The binder, a nanobody, covered a mostly helical surface of the bacterial nitrogen assimilation regulatory protein Nac. On this patch the target's N-terminus, a middle segment and the C-terminal helix of the sequence shown came together, presenting hydrophobic side chains bordered by histidines and a lysine.

Target sequence: MNFRRLKYFVKIVDIGSLTQAAEVLHIAQPALSQQVATLEGELNQQLLIRTKRGVTPTDAGKILYTHARGHFTSV

Starting binder sequence: EVQLVESGGGLVQAGGSLRLFCAASGFSVSDYLIAWLRQAPGKRREWVALIFRSGFILYADSVKDRFTISRDNAKNTVSLQMNSLKPEDTAIYFCARGGEDDYDLWGQGTQVTVSS

Modelled complex:
Amino acid sequence: MNFRRLKYFVKIVDIGSLTQAAEVLHIAQPALSQQVATLEGELNQQLLIRTKRGVTPTDAGKILYTHARGHFTSV
Amino acid sequence: EVQLVESGGGLVQAGGSLRLFCAASGFSVSDYLIAWLRQAPGKRREWVALIFRSGFILYADSVKDRFTISRDNAKNTVSLQMNSLKPEDTAIYFCARGGEDDYDLWGQGTQVTVSS
């Protein structure tokens, strides 16, 4: 588990857009998308749903977001 | 001084069980994400299990249903119960504290050897 990857996931959920999150994080959108895919593979869980309106978390993604966000806000 | 110290490693036969302990000093385990990682000979270090501050737990797919991470706030420890051990579980096991972008504190590691 890479904490940078987990932090990227939290940022994507906060913003609701892969493209905008990639801009904020100063990385290419395909690289950001690959980081999410790797995280999903590590957990064997789909975490995000892409829609016409942007990106929303799955049920597993919502649970992970809640607990991971708490890690980054207390440091 | 902040530190993590692993213990409980050893030699065990396949199918056996072993319990690892990670003792923290200088900080509370309840205030941080704590993880177990392992490194087998000639391989990259890989994540095994973690417990968030909230108590939420994640496992790597390769150890799911065989390993159990738990936290004892009174003893200031995190433990890893390893059941149904396989030769591929042979590695040095490390506990680590989650920092902002990466693990920011590591133990020295404890060797686990699973014989066939």

All structures and outcomes were computed rather than measured, with each effect taken from a comparison of predicted interfaces. Residues are numbered sequentially along each chain, not by an antibody scheme.

In the starting model, binder Phe52 in CDR2 sat among target Leu6, Leu64, His67 and Ala68, while the binder's framework Trp47 lay against target Met1 and Leu43. CDR3 reached target Phe3, Lys7 and His71. Each step edited the incumbent, the best design so far, and was judged against it.

## Step 1: S54T, F56N, Y103V

With S54T, F56N and Y103V, the design was expected to be a far weaker binder and was dropped. In CDR2, Ser54 had hydrogen-bonded to target His67, and Phe56 had rested on target Ile63 and His67. In CDR3, Tyr103 had met target Phe3 and bonded to the backbone of Met1. The variant could not be placed reliably. Removing the aromatic rings probably cost packing, but the edits were not separated.

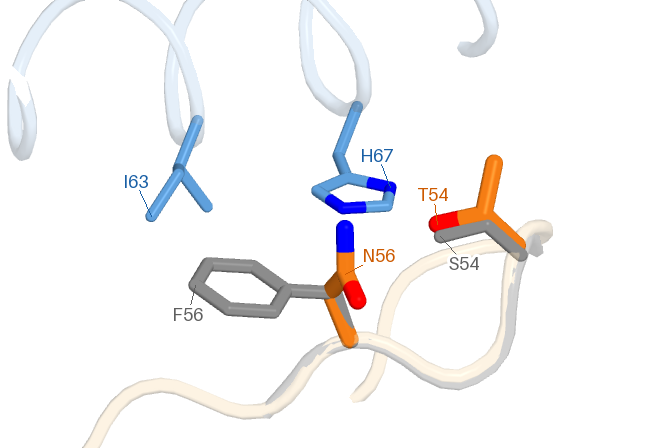
F56N and S54T near target Ile63 and His67, with the variant laid onto the earlier pose, old side chains in gray, new ones in orange and target residues in blue. Throughout, dashed lines are the polar contacts of just the one model drawn; the text goes by what most predictions agree on, which may be fewer bonds.

## Step 2: D31W, L58I, Y103F

D31W, L58I and Y103F gave a weaker predicted binder, so the incumbent stayed. CDR1 position 31 made no lasting contact either way, and Ile58 in CDR2 touched target Leu43 as leucine had. Binder Phe103 still met target Phe3 but lacked the hydroxyl to bond with Met1. Elsewhere, binder Glu100 lost its salt bridge to target Lys7, and binder Leu50 and Ser54 stopped packing against target Met1 and His67, respectively. These losses may have added up.

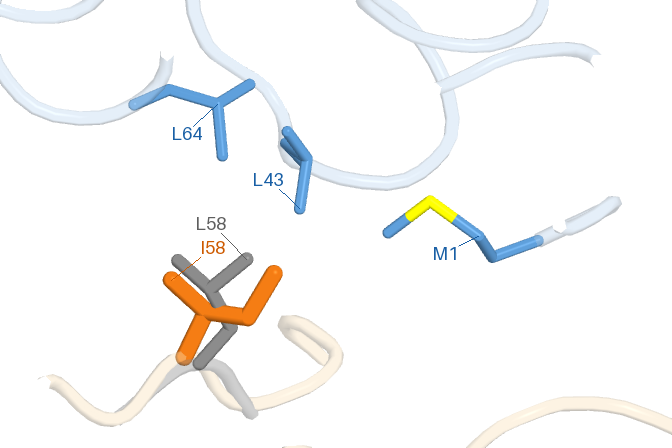
L58I beside target Met1, Leu43 and Leu64.

## Step 3: S28T

S28T left expected binding about the same and was not kept. Neither serine nor threonine at this CDR1 position engaged the target steadily. Binder Ser54 lost its packing against target His67, apparently at little cost.

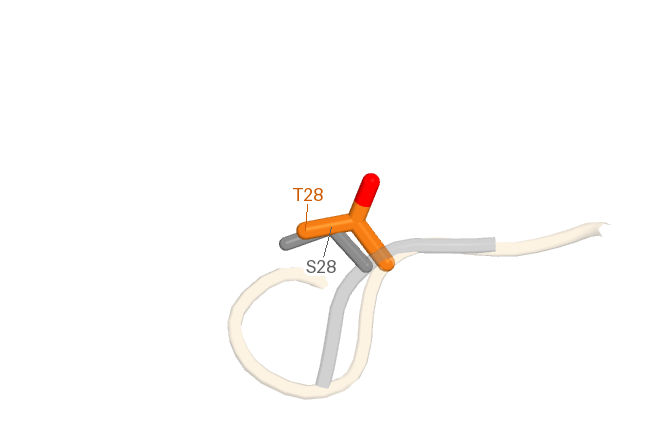
S28T, with no target residue near enough to be drawn.

## Step 4: F52R, F56D, Y103M

F52R, F56D and Y103M were expected to make a much weaker binder and were discarded. Binder Phe52 had occupied the hydrophobic patch around target Leu6 and Leu64, while Phe56 and Tyr103 had covered target Ile63 and Phe3. No dependable pose emerged. Charged groups are costly to bury against nonpolar side chains, which offered a likely explanation.

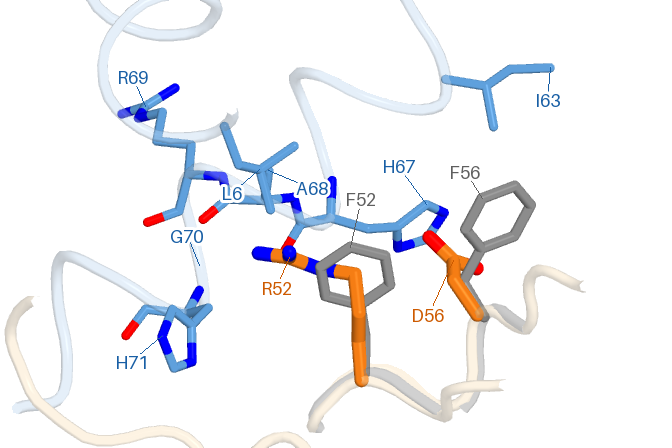
F52R and F56D laid onto the earlier pose, near target Leu6, Ile63, His67, Ala68 and His71.

## Step 5: L33Q, S54L, D102T

The prediction for L33Q, S54L and D102T was a far weaker binder, and the incumbent held. Leu33 in CDR1 had lain against target Phe3 and His71, binder Ser54 had bonded to target His67, and Asp102 in CDR3 had only grazed Phe3. Leucine cannot supply serine's side-chain hydrogen bond, but with the variant's placement uncertain, the cause stayed open.

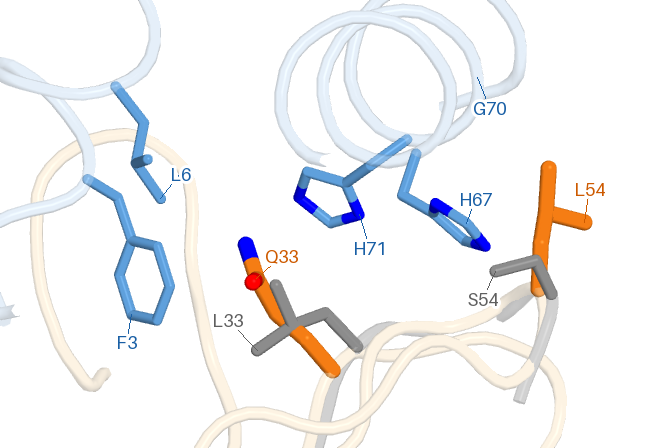
L33Q and S54L near target Phe3, Leu6, His67 and His71.

## Step 6: D31S, L58D, G98A

Combining D31S, L58D and G98A produced a much weaker predicted binder, which was set aside. Binder Leu58 had packed against target Leu43, Gly98 in CDR3 had brushed target Phe3 and His71, and binder Asp31 had no steady partner. The new contacts could not be established. A carboxylate facing Leu43 was a plausible liability, though it was not tested alone.

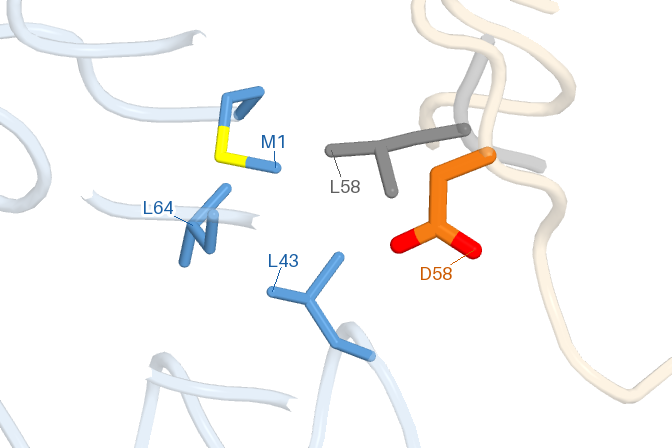
L58D beside target Met1, Leu43 and Leu64.

## Step 7: D31R, F56Y, Y103W

The variant with D31R, F56Y and Y103W was expected to bind about as well as the incumbent and did not replace it. Binder Tyr56 kept phenylalanine's contacts with target Ile63 and His67, and binder Arg31 just reached target Ser74. Trp103 stayed on target Phe3 but gave up the bond to Met1, while binder Arg53 lost its bond to the backbone of target Gly70. Retaining aromatic rings seemed to preserve the packing, although gains and losses could have cancelled.

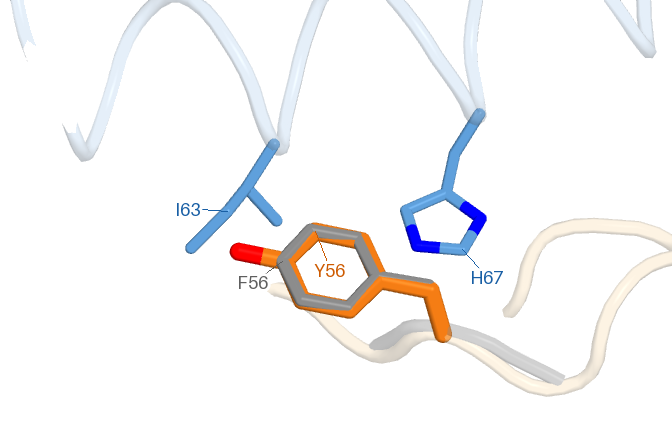
F56Y beside target Ile63 and His67.

## Step 8: F52L

F52L alone made for a far weaker predicted binder and was rejected. The phenyl ring had touched target Leu6, Leu64, His67 and Ala68, and with leucine there was no trustworthy pose. Hydrophobicity was apparently not enough here, and the patch seemed to need the ring's size and flat shape.

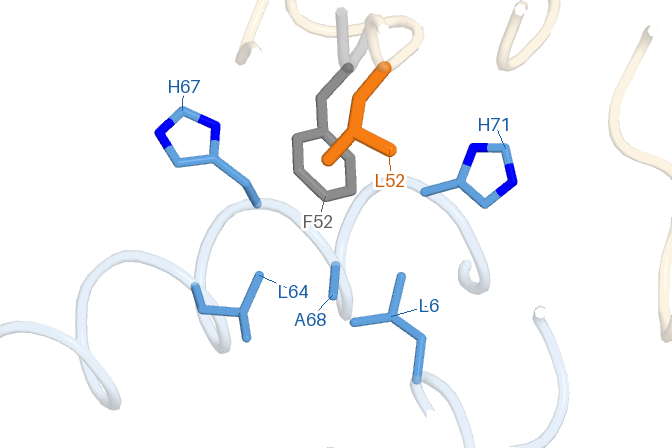
F52L among target Leu6, Leu64, His67, Ala68 and His71.

## Step 9: F52L, R53K, F56W

A much weaker binder was expected from F52L, R53K and F56W, and none was carried forward. Beyond removing the Phe52 ring, these CDR2 edits replaced the arginine that had bonded to target Gly70 and Ser74 and enlarged the ring over target Ile63 and His67. The complex could not be modelled with confidence. F52L alone had done similar damage, so little could be learned about its companions.

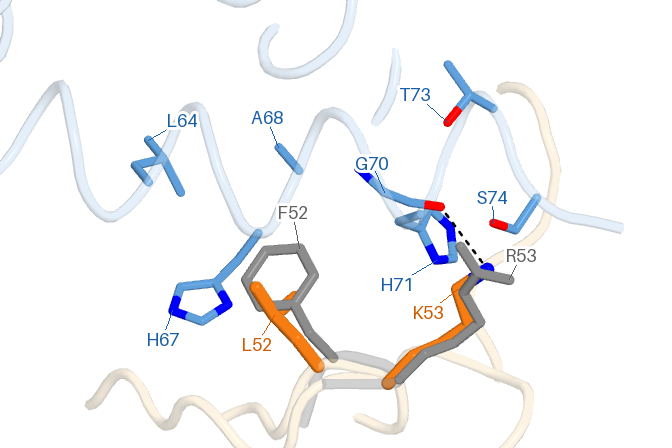
F52L and R53K near target Leu64, His67, Gly70, His71 and Ser74.

## Step 10: F56S

After F56S, the design was expected to be a far weaker binder, leaving the incumbent in place. Serine is too small to cover target Ile63 and His67 as phenylalanine had, and no reliable pose remained. This single edit suggested that losing the ring could also have sufficed for the declines in steps 1 and 4.

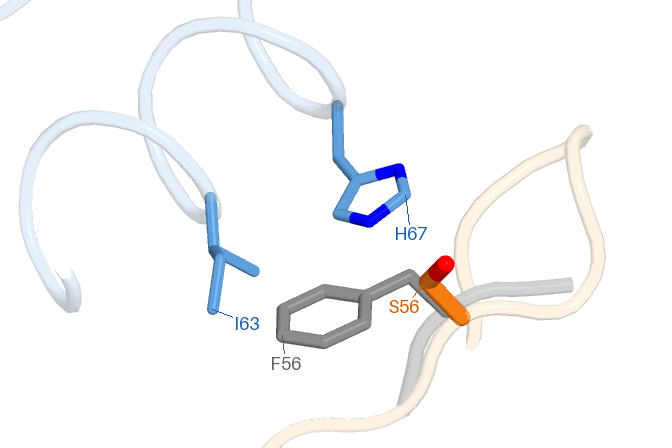
F56S beside target Ile63 and His67.

## Step 11: S54A, L58H, D101K

S54A, L58H and D101K greatly weakened predicted binding and were dropped. Alanine removed the hydroxyl that had bonded to target His67, and histidine put a polar ring where leucine had met target Leu43. In CDR3, lysine reversed the charge of Asp101, which had formed a salt bridge with target Lys7. Any of these could have contributed, and the modelled placement was too uncertain to distinguish them.

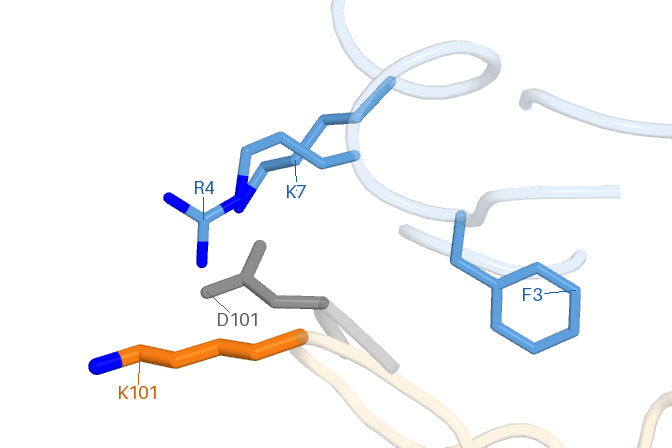
D101K laid onto the earlier pose, near target Phe3, Arg4 and Lys7.

## Step 12: G98N

The single edit G98N was expected to yield a much weaker binder and was not retained. Binder Gly98 had made only glancing contact with target Phe3 and His71, yet the variant had no convincing pose. Asparagine may have been too bulky or polar for that space, or may have altered the shape of CDR3.

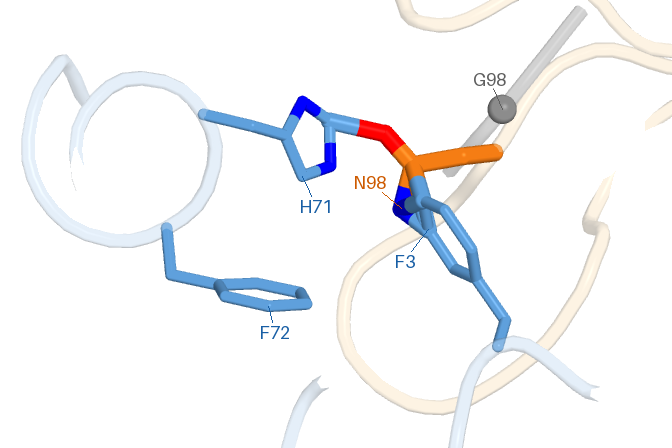
G98N near target Phe3, His71 and Phe72.

## Step 13: R53N

R53N gave a weaker predicted binder, and the starting design remained the incumbent. Binder Arg53 had hydrogen-bonded to target Ser74 and the backbone of Gly70. The variant adopted a different pose, in which Asn53 bonded to target Thr56. Arginine's reach may therefore have helped hold the original orientation.

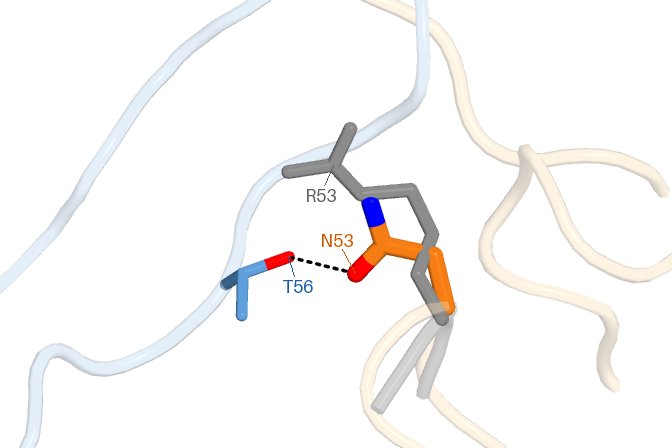
R53N near target Thr56, with the old binder laid onto the new pose.

## Step 14: F56Y

With F56Y alone, the design was expected to be a stronger binder and became the incumbent. Tyrosine lay against target Ile63 and His67 just as phenylalanine had, so the contacts did not explain the gain. The result suggested that D31R, Y103W or both had offset this edit in step 7.

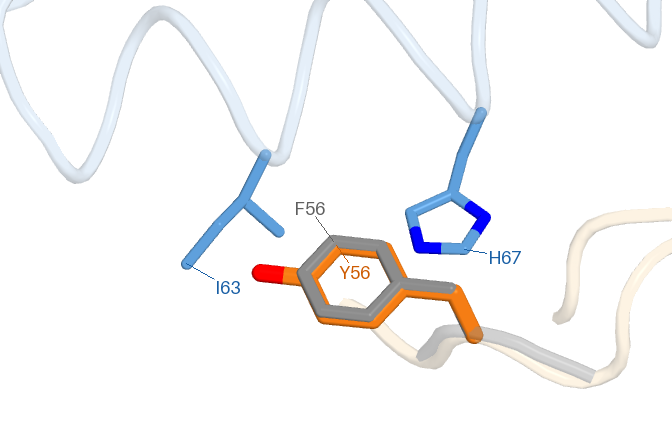
F56Y next to target Ile63 and His67.

## Step 15: L33D, G98A, E100R

Adding L33D, G98A and E100R produced a stronger predicted binder, and all were carried forward alongside F56Y. Binder Asp33 gave up leucine's contact with target Phe3 but stayed against His71 and hydrogen-bonded to it. Binder Ala98 packed against Phe3, which glycine had only skimmed, suggesting room for a methyl group.

Binder Glu100 had paired with target Lys7 and touched Val75. Arg100 sacrificed that salt bridge and brought a like charge near Lys7, but it lay against target Phe72 and Val75, bonded to the Phe72 backbone, and used its own backbone to bond with His71. Elsewhere, binder Leu50 gained contact with target Phe3, and framework Asp61 formed hydrogen bonds with target Asn44 and, backbone to backbone, Glu42. The new contacts plausibly outweighed the charge penalty, though no single edit could be credited.

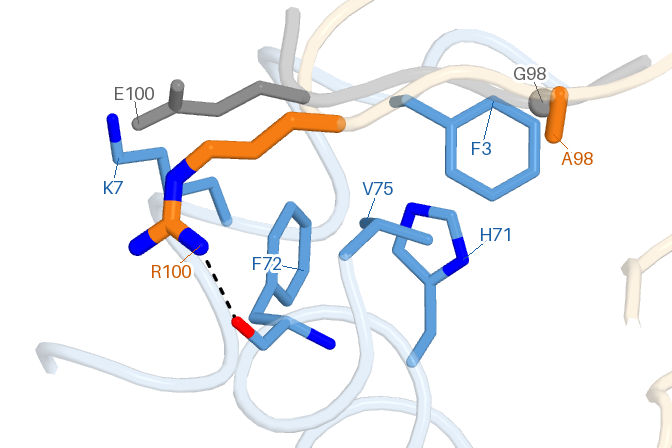
E100R and G98A near target Phe3, Lys7, His71, Phe72 and Val75.

## Step 16: R53K, Y56S, D101S

R53K, Y56S and D101S were expected to make a far weaker binder and were discarded. In the incumbent, Arg53 had rested against target Ser74, Tyr56 had covered target Ile63 and His67, and Asp101 had kept a salt bridge with target Lys7. The variant could not be positioned with confidence. Serine at binder position 56 had already been damaging alone, and losing the salt bridge may have added to the cost.

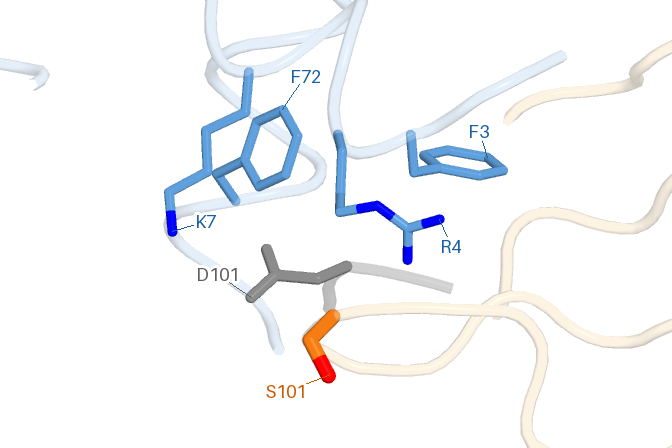
D101S laid onto the earlier pose, near target Phe3, Arg4, Lys7 and Phe72.

## The resulting design

The best design came from step 15 and carried L33D, F56Y, G98A and E100R. It was expected to be a far stronger binder than the start, with moderate confidence in the modelled interface.

Final binder sequence: EVQLVESGGGLVQAGGSLRLFCAASGFSVSDYDIAWLRQAPGKRREWVALIFRSGYILYADSVKDRFTISRDNAKNTVSLQMNSLKPEDTAIYFCARAGRDDYDLWGQGTQVTVSS

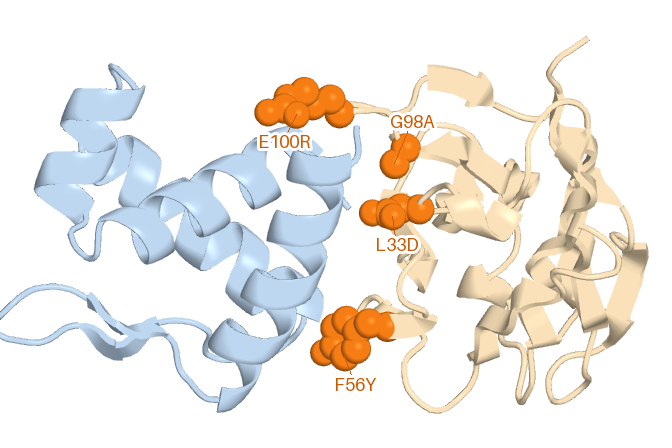
The whole final complex, with the target in pale blue, the binder in pale orange and the side chains that differ from the start as orange spheres.

## What the predictions favored

The clearest preference was for aromatic rings in CDR2: phenylalanine at binder position 52, against target Leu6, Leu64, His67 and Ala68, and tyrosine at 56, over target Ile63 and His67. Arginine was favored over asparagine at 53. Around these, the best design retained hydrophobic Trp47, Leu50 and Leu58 facing the target's N-terminus and Leu43. It also kept binder Ser54 bonded to target His67, Asp101 paired with target Lys7, and Tyr103 against target Met1 and Phe3, although none of these was tested alone.

Near target Phe3 and the C-terminal residues, the predictions favored a combination of a hydrogen-bonding aspartate at binder position 33, a small alanine at 98 and a long arginine at 100.

They argued against leucine at 52, serine at 56 and asparagine at 98. Less directly, combined edits counselled against charge at 52 or 56, polar side chains at 58 and removal of the acid at 101. Binder positions 28 and 31 hardly engaged the target and showed no sign of offering a gain.